The target is a DUF3168 domain-containing protein from Planctomycetaceae, shown here as what may be a single domain.

Target sequence: MATLEEAVRAMLLSLDAVTDLVGDRIRPDILDRSDDPPAILVKVEDEQLHTDLDGQGGLVKAVVVIEAIATTRIESRALERAIRLNGTDPGSGLQGYAGLVGEFDIRCCTLARRKPFFLERESDEDVDWYGIASFYEIEYPEPD

Its site combines a strand surface, including Leu41, Glu67, Lys115, Phe117, Leu119, Trp129 and Ala133, with loops spanning Asp29 to Pro37 and Glu120 to Val127. Both loops are rich in acidic residues. The binder is a helical, 77-residue miniprotein that meets this site mainly through helices 1 and 3.

Starting binder: SAREIAAAFRRAAARMRADLRAAGPDGDFDALRRYYRRELERIRQRYVRDDDELFLYTQLYKHFMYLFGKTQDKVQQ

A model of the two together, with the target as the first chain:
Amino acid sequence: MATLEEAVRAMLLSLDAVTDLVGDRIRPDILDRSDDPPAILVKVEDEQLHTDLDGQGGLVKAVVVIEAIATTRIESRALERAIRLNGTDPGSGLQGYAGLVGEFDIRCCTLARRKPFFLERESDEDVDWYGIASFYEIEYPEPD
Amino acid sequence: SAREIAAAFRRAAARMRADLRAAGPDGDFDALRRYYRRELERIRQRYVRDDDELFLYTQLYKHFMYLFGKTQDKVQQ
Repeated sequence: MATLEEAVRAMLLSLDAVTDLVGDRIRPDILDRSDDPPAILVKVEDEQLHTDLDGQGGLVKAVVVIEAIATTRIESRALERAIRLNGTDPGSGLQGYAGLVGEFDIRCCTLARRKPFFLERESDEDVDWYGIASFYEIEYPEPD
Repeated sequence: SAREIAAAFRRAAARMRADLRAAGPDGDFDALRRYYRRELERIRQRYVRDDDELFLYTQLYKHFMYLFGKTQDKVQQ
């Protein structure tokens, strides 16, 4: 994984509850026209490098926005829960995730806030989007 | 306001559908996509004033571009 977005995508693909709902429809920024909801968008919103007191090594604190997009509110909530929890096992989803993902040594991953949204279709031929944007704070040492 | 942003997107989407249908299967969809990106940027410049409105704009933008692709597919069938 060359980028944090690619690492987060890999994390999500490892979650069976997530892939059961969206398959591989996990995209950066914008959905492809072939990506019918339910689907997930991933965006790194912010990155801050923090140097310890010794001036050595950087810990990156990033905000990653993960949008659970579906055609009903019930589905969008179910997808958000799948992302966060991957079922019922503690720490099996993104909330509380830690581990090596490619070159990224994920030290913690914590849901900071959520913003629901609704985008009404313009024509009966289209679909509405019911979404939940989840803002995850992810910490990792800067890769070499 | 949020209402004004949503209304502007609604109008742009209606025009987009009409333009894509008029262009037909051999239309220049890359040019139309560029034109509508500029139109959506004008909506941002005119109506978006704070972070909440920027969030709404960003979601509407993503939805619009998805609908553009879907409409293009239907025209080219």

All structures and binding outcomes here are computed rather than measured. Each candidate is made from, and compared with, the best design so far, called the baseline.

## Candidate 1: Q72D

After Q72D, the binder is predicted to hold the target about as tightly as the baseline does. On helix 3, a hydrogen bond from Gln72 to target Arg33 becomes a salt bridge from Asp72, while binder Arg17 and Tyr66 each lose some packing. The charge pair brings no evident net benefit, and Gln72 stays.

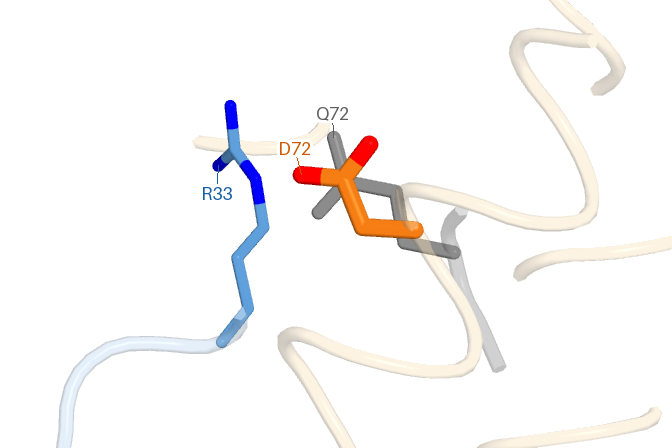
Q72D beside target Arg33, with the old side chain in gray, the new one in orange and target residues in blue. The close-ups each come from a single predicted structure, whose polar contacts are dashed; the text goes by what most predictions agree on, which may be fewer bonds.

## Candidate 2: R17K

R17K strengthens predicted binding. On helix 1, Arg17 packs against target Ser123 and pairs with Asp126. Lysine keeps that salt bridge, hydrogen-bonds to Ser123, and both packs and pairs with Glu122. This fit to the acidic loop may outweigh the contacts lost by binder Arg10 and Lys74. R17K enters the baseline.

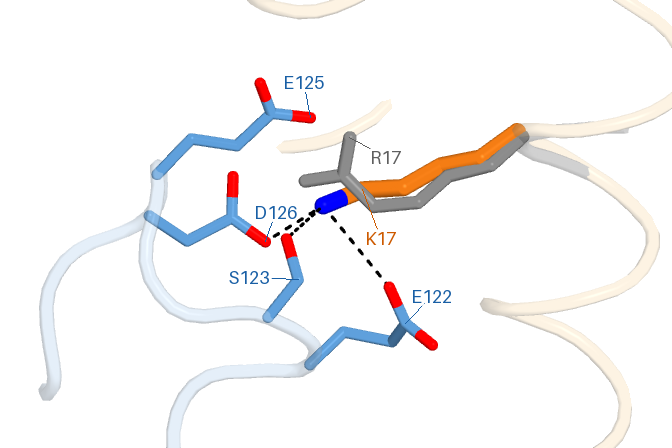
R17K with target Glu122, Ser123, Glu125 and Asp126.

## Candidate 3: H63I

H63I is likely to be highly detrimental to binding. His63, on helix 3, rests against target Leu119 and Trp129 and hydrogen-bonds to the Val127 backbone. With isoleucine, the complex cannot be modelled reliably. A branched hydrocarbon may suit this partly polar spot poorly, and the change is dropped.

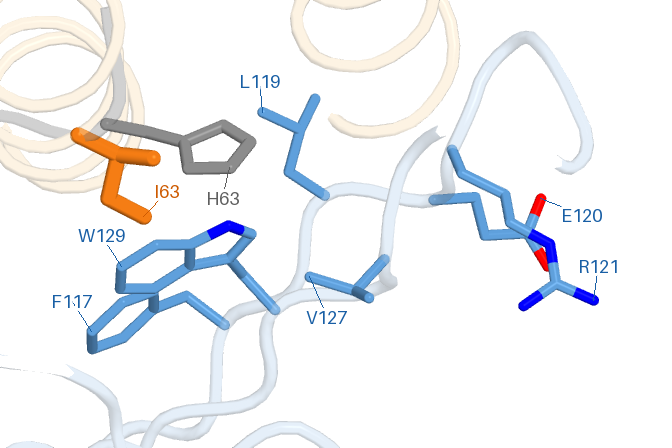
H63I near target Leu119, Val127 and Trp129.

## Candidate 4: F55T

F55T is predicted to render the binder far less potent. Phe55, on helix 3, lies across target Lys115, Phe117 and Ala133, whereas threonine only grazes Lys115. The small, polar side chain probably leaves this strand surface uncovered. Phe55 stays.

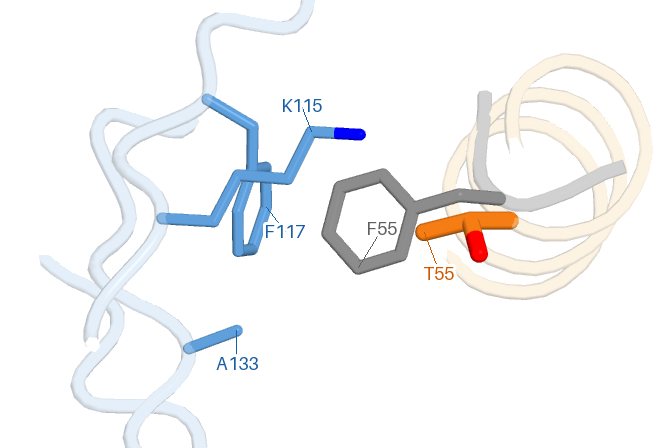
F55T with target Lys115, Phe117 and Ala133.

## Candidate 5: K17S/M65V/K70N

In terms of predicted binding, K17S/M65V/K70N is a large step backward. In the baseline, Lys17 engages the acidic loop, Met65 packs against target Ile30, and Lys70 bonds to target Asp36 and the Arg33 backbone. The candidate shortens all these side chains, removes both positive charges and has no dependable binding position. No single change can be blamed, and none is kept.

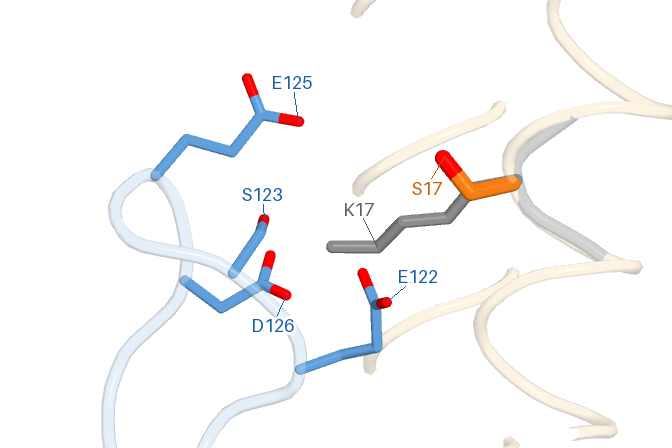
K17S laid onto the earlier design's pose, near target Glu122, Ser123, Glu125 and Asp126.

## Candidate 6: K70Y

After K70Y, the modelled binder holds the target much more loosely. Lys70, on helix 3, forms a salt bridge with target Asp36 and a hydrogen bond to the Arg33 backbone. Tyrosine gives these up for a bond to the Glu125 backbone in the other loop, and binder Lys74 loses its salt bridge to Glu125. The positive link to Asp36 appears hard to replace, so Lys70 stays.

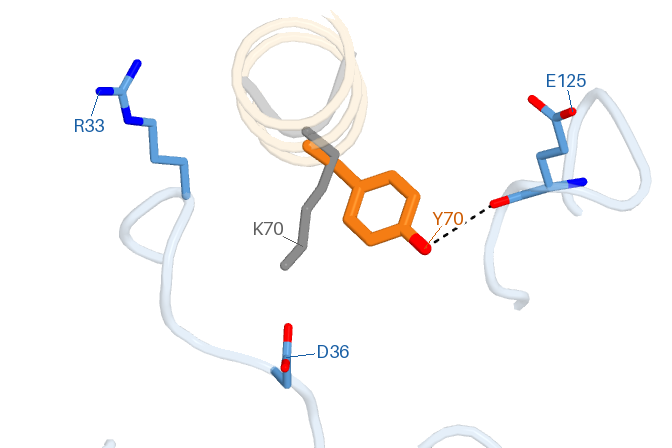
K70Y with target Arg33, Asp36 and Glu125.

## Candidate 7: D73Q

D73Q leaves predicted binding essentially unchanged. Near the end of helix 3, glutamine still packs against target Arg33 but lacks the aspartate's salt bridge. Binder Tyr66 and Gln72 also lose contacts with that arginine. These interactions seem to contribute little, and the baseline stands.

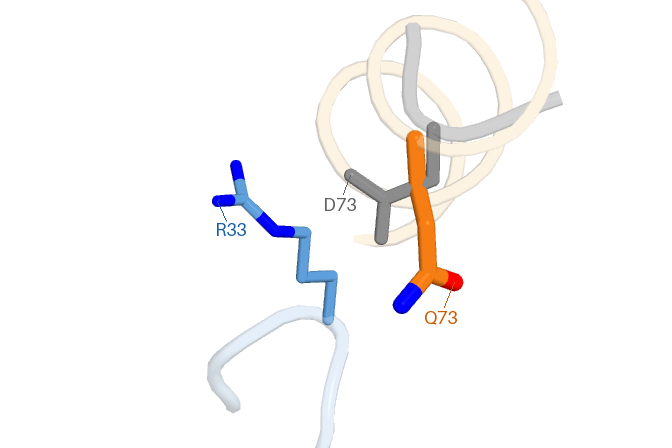
D73Q beside target Arg33.

## Candidate 8: K70E

K70E is likely to be very harmful to binding. It puts a negative charge where lysine paired with target Asp36, and no convincing complex emerges. Repulsion is plausible, although the result with uncharged tyrosine suggests that losing the lysine is costly in itself. The change is discarded.

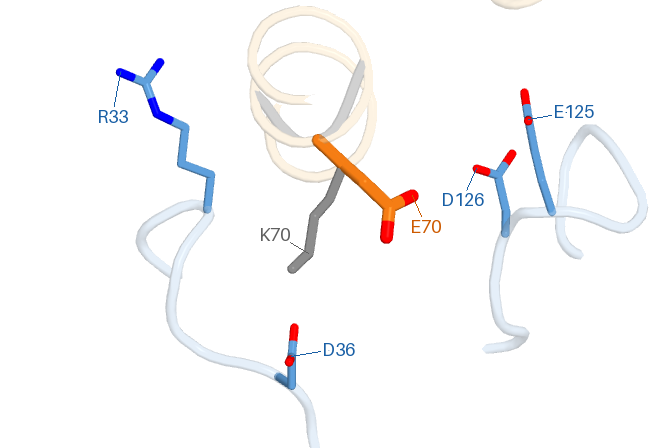
K70E laid onto the earlier design's pose, near target Arg33, Asp36, Glu125 and Asp126.

## Candidate 9: F55L

F55L is expected to make the binder less potent. Leucine keeps the packing on target Lys115 but loses Phe117 and Ala133. Its penalty is milder than threonine's, suggesting that hydrophobic bulk helps but that a broad aromatic ring covers the surface best. Phe55 is retained.

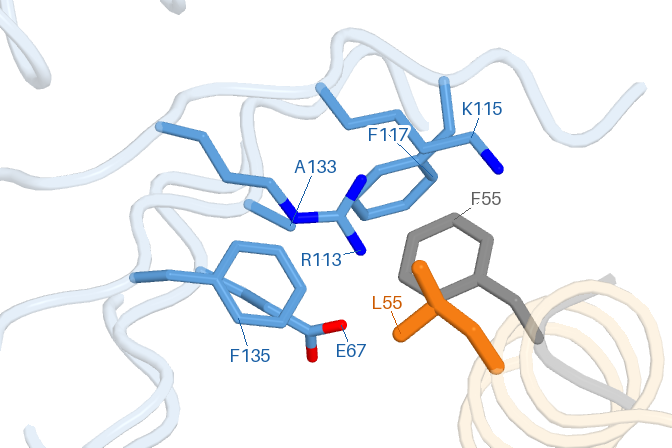
F55L near target Lys115, Phe117, Ala133 and Phe135.

## Candidate 10: K17P

For predicted binding, K17P is a step backward. Proline makes no lasting target contact in place of lysine's bonds to Glu122, Ser123 and Asp126, although binder Tyr66 gains packing on target Leu31. Proline also lacks the backbone hydrogen that a helix needs, so it may distort helix 1. The change is not kept.

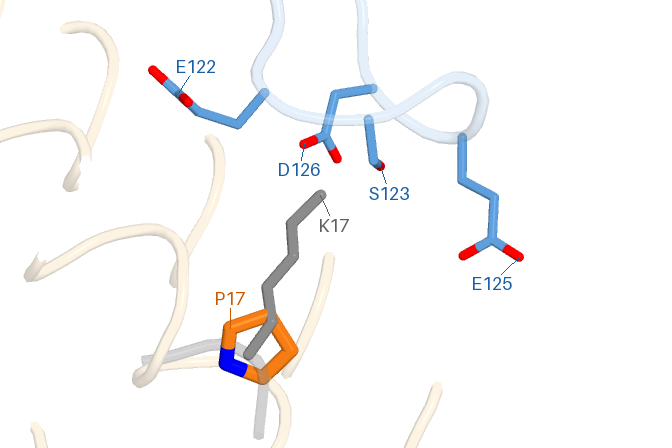
K17P with target Glu122, Ser123, Glu125 and Asp126.

## Candidate 11: Q59N

After Q59N, the binder is expected to grip the target about as tightly as before. On helix 3, the shorter amide preserves glutamine's packing on target Phe117 and Leu119 and forms a hydrogen bond to Glu67. Either amide seems to fit, and Gln59 stays.

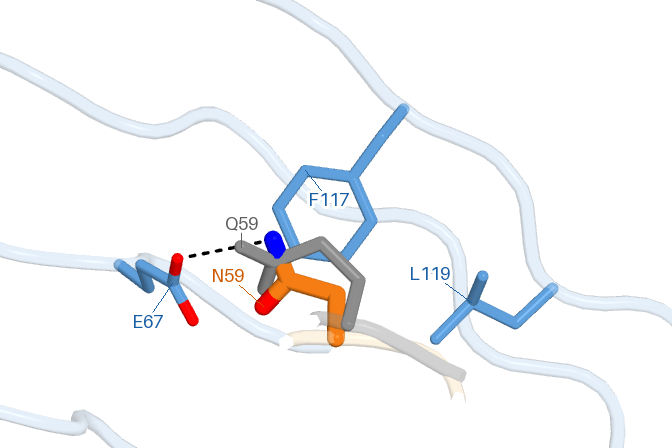
Q59N with target Glu67, Phe117 and Leu119.

## Candidate 12: A13E/Q59E/Y61F

A13E/Q59E/Y61F greatly weakens predicted binding, leaving the binder without a reliable placement. In the baseline, Ala13 on helix 1 packs against target Glu122, Gln59 covers Phe117 and Leu119 near Glu67, and Tyr61 just brushes Ile30. The new glutamates may be repelled by the target's own, but their effects cannot be separated from each other or from the loss of the tyrosine hydroxyl. All are dropped.

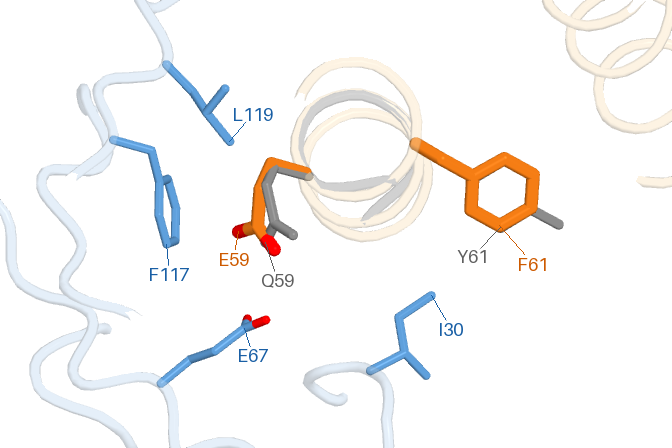
Q59E and Y61F laid onto the earlier design's pose, near target Ile30, Glu67, Phe117 and Leu119.

## Candidate 13: K17I

K17I is likely to be beneficial for binding. Isoleucine gives up lysine's salt bridges and only skims target Glu122 and Ser123, so its own contacts do not explain the gain. Elsewhere, binder His63 gains packing and a hydrogen bond with target Asp126, and binder Leu67 gains packing on Glu122, while Tyr66 and Lys74 lose contacts. The loop may settle better against helix 3. Position 17 apparently does not require a charge, and K17I enters the baseline.

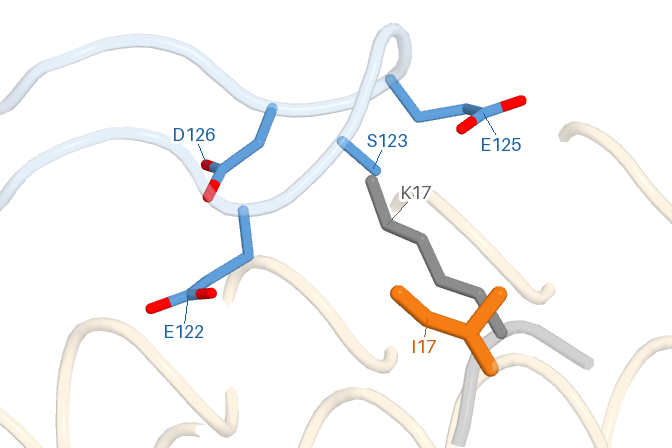
K17I with target Glu122, Ser123, Glu125 and Asp126.

## Candidate 14: L67Y

L67Y is predicted to render the binder much less potent. At this helix 3 position, tyrosine packs against target Glu122 and Asp126, as leucine does. However, binder His63 loses its hold on Asp126 and Lys62 leaves target Trp129, while Tyr66 and Lys74 gain loop contacts. The larger ring may disturb its neighbors' fit. Leu67 stays.

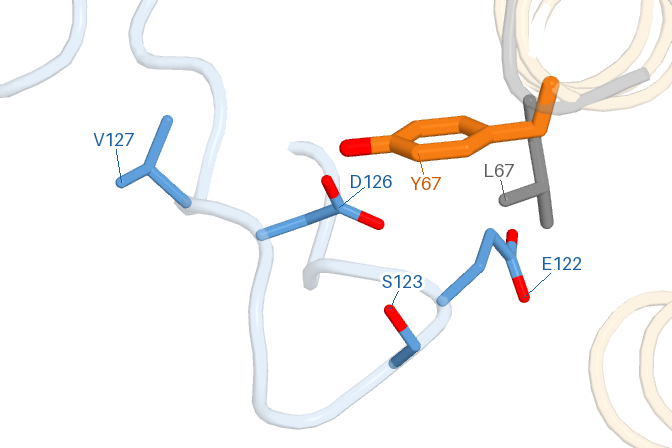
L67Y with target Glu122, Ser123, Asp126 and Val127.

## Candidate 15: R10K/F55L/Y66D

In terms of computed binding, R10K/F55L/Y66D is a major setback, with no trustworthy model of the complex. In the baseline, Arg10 has only marginal contact with target Glu122, and Phe55 covers the strands. Tyr66, on helix 3, hydrogen-bonds to target Asp36 and packs against Pro37, Val127 and Trp129. F55L was already unfavorable alone, and Y66D may add to the damage by replacing a ring with a negative charge near Asp36. None of the changes is kept.

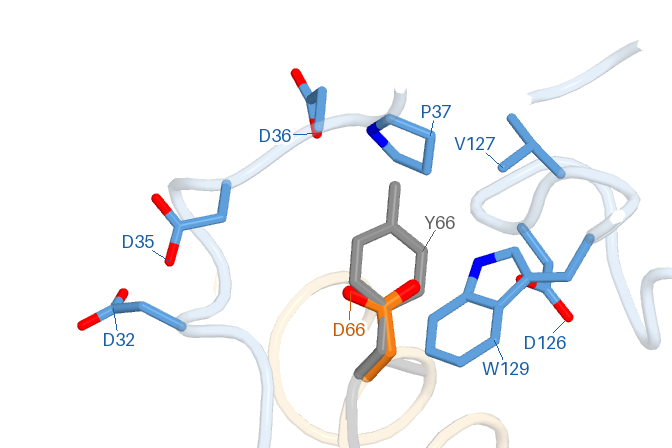
Y66D laid onto the earlier design's pose, near target Asp36, Pro37, Val127 and Trp129.

## Candidate 16: A13S/I17R/H63R

After A13S/I17R/H63R, the binder is predicted to hold the target far more tightly. Ser13 keeps alanine's packing on target Glu122 and adds a hydrogen bond. Arg17 replaces isoleucine's glancing contacts with salt bridges to target Glu125 and Asp126.

Arg63 preserves histidine's packing on target Leu119 and Trp129. It trades bonds to Asp126 and the Val127 backbone for hydrogen bonds to the Leu119 and Glu120 backbones and a salt bridge to Glu122. Binder Lys62 and Tyr66 also shift their contacts along the loop containing target Asp29 and Arg33. Added donors and positive charge plausibly suit this acidic site, though no change is tested alone. All three enter the baseline.

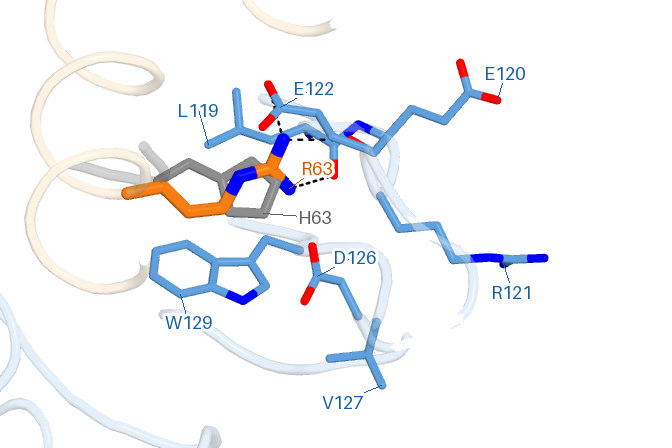
H63R near target Leu119, Glu120, Glu122, Asp126, Val127 and Trp129.

## Candidate 17: R33P

R33P leaves computed binding about the same. The binder's Arg33, on helix 2, lies near the target's Arg33. Proline removes this pairing of like charges and makes no persistent contact, while binder Lys70 loses packing on the target arginine. Any repulsion is probably minor or its relief is offset, and the baseline stands.

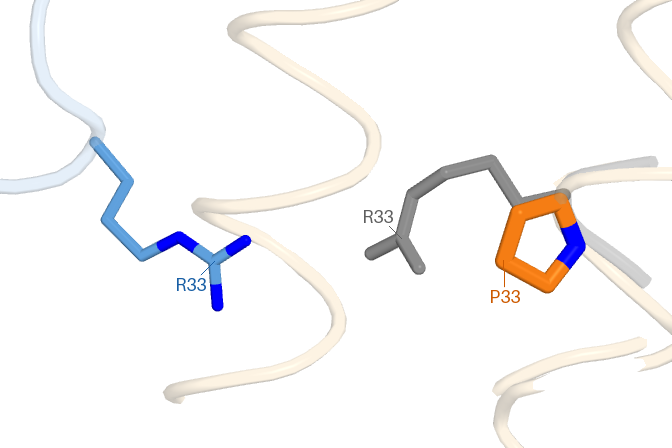
R33P in the binder, near the target's Arg33.

## Candidate 18: R63F

R63F is likely to be strongly detrimental to binding. Phenylalanine packs against target Leu119, Glu120, Arg121 and Trp129, but cannot supply arginine's backbone hydrogen bonds or its salt bridge to Glu122. Binder Ser13 and Arg17 also lose bonds to this loop. Packing alone appears insufficient here, and Arg63 stays.

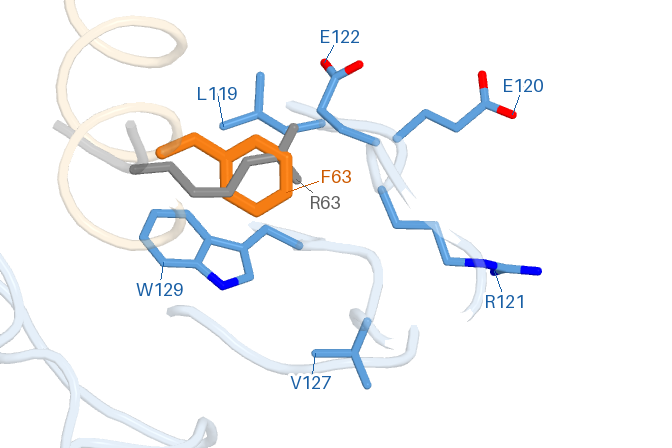
R63F near target Leu119, Glu120, Arg121, Glu122 and Trp129.

## Candidate 19: R63Y

R63Y is expected to render the binder far less potent. Tyrosine packs against target Leu119 and Trp129 and hydrogen-bonds to the Val127 backbone, much as histidine did. Arginine's bonds to Leu119, Glu120 and Glu122 disappear, and binder Lys62 loses packing on target Asp29 and Ile30. A neutral donor seems a poor substitute for arginine's reach and charge, so the change is dropped.

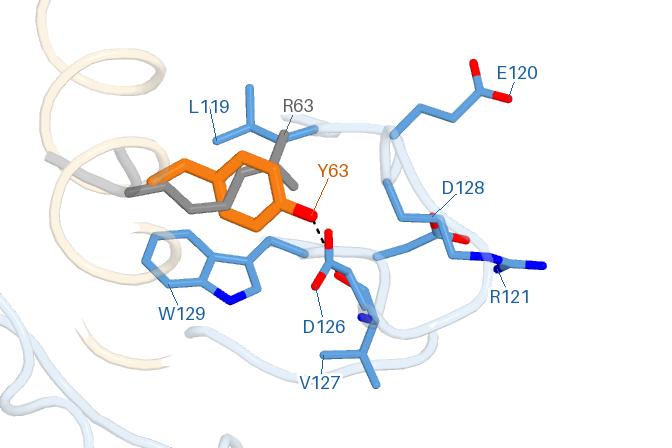
R63Y near target Leu119, Glu120, Val127 and Trp129.

## The final design and its site

Candidate 16 is the best design overall, with a confidently modelled interface and far stronger predicted binding than the start. Because position 17 returns to arginine, its only net changes are A13S and H63R.

Final binder: SAREIAAAFRRASARMRADLRAAGPDGDFDALRRYYRRELERIRQRYVRDDDELFLYTQLYKRFMYLFGKTQDKVQQ

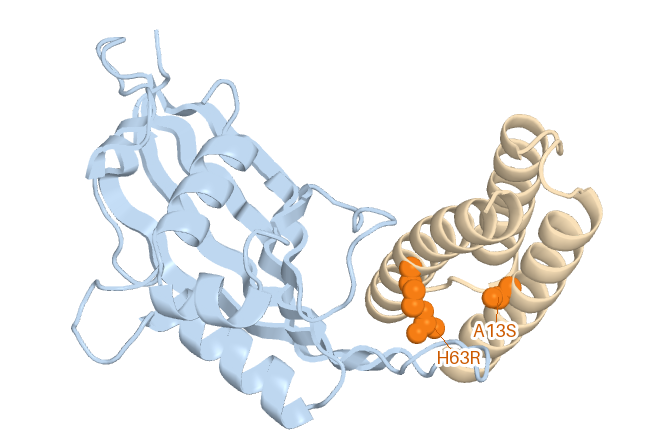
The final complex, with the target in pale blue, the binder in pale orange and side chains that differ from the start as orange spheres.

The predictions favor a binder whose helix 3 covers the target's strands and ties down the neighboring loops. Position 55 is best served by phenylalanine over target Phe117 and Ala133, with either amide tolerated at 59. Arg63 combines packing on target Leu119 and Trp129 with bonds to the loop backbone and Glu122. Lys70 supplies a positive partner for target Asp36. Leucine is preferred to tyrosine at 67, and Tyr66 packs between the loops, though it is never changed alone.

On helix 1, Ser13 and Arg17 complement the acidic loop in the best combination, but position 17 also accepts lysine or isoleucine. The changes tried at binder positions 33, 72 and 73, around target Arg33, make little predicted difference.

The predictions argue against smaller side chains at 55, isoleucine, phenylalanine or tyrosine at 63, loss of the lysine at 70, and proline at 17. New negative charges facing the target's acidic residues also look unfavorable, although only K70E tests this in isolation.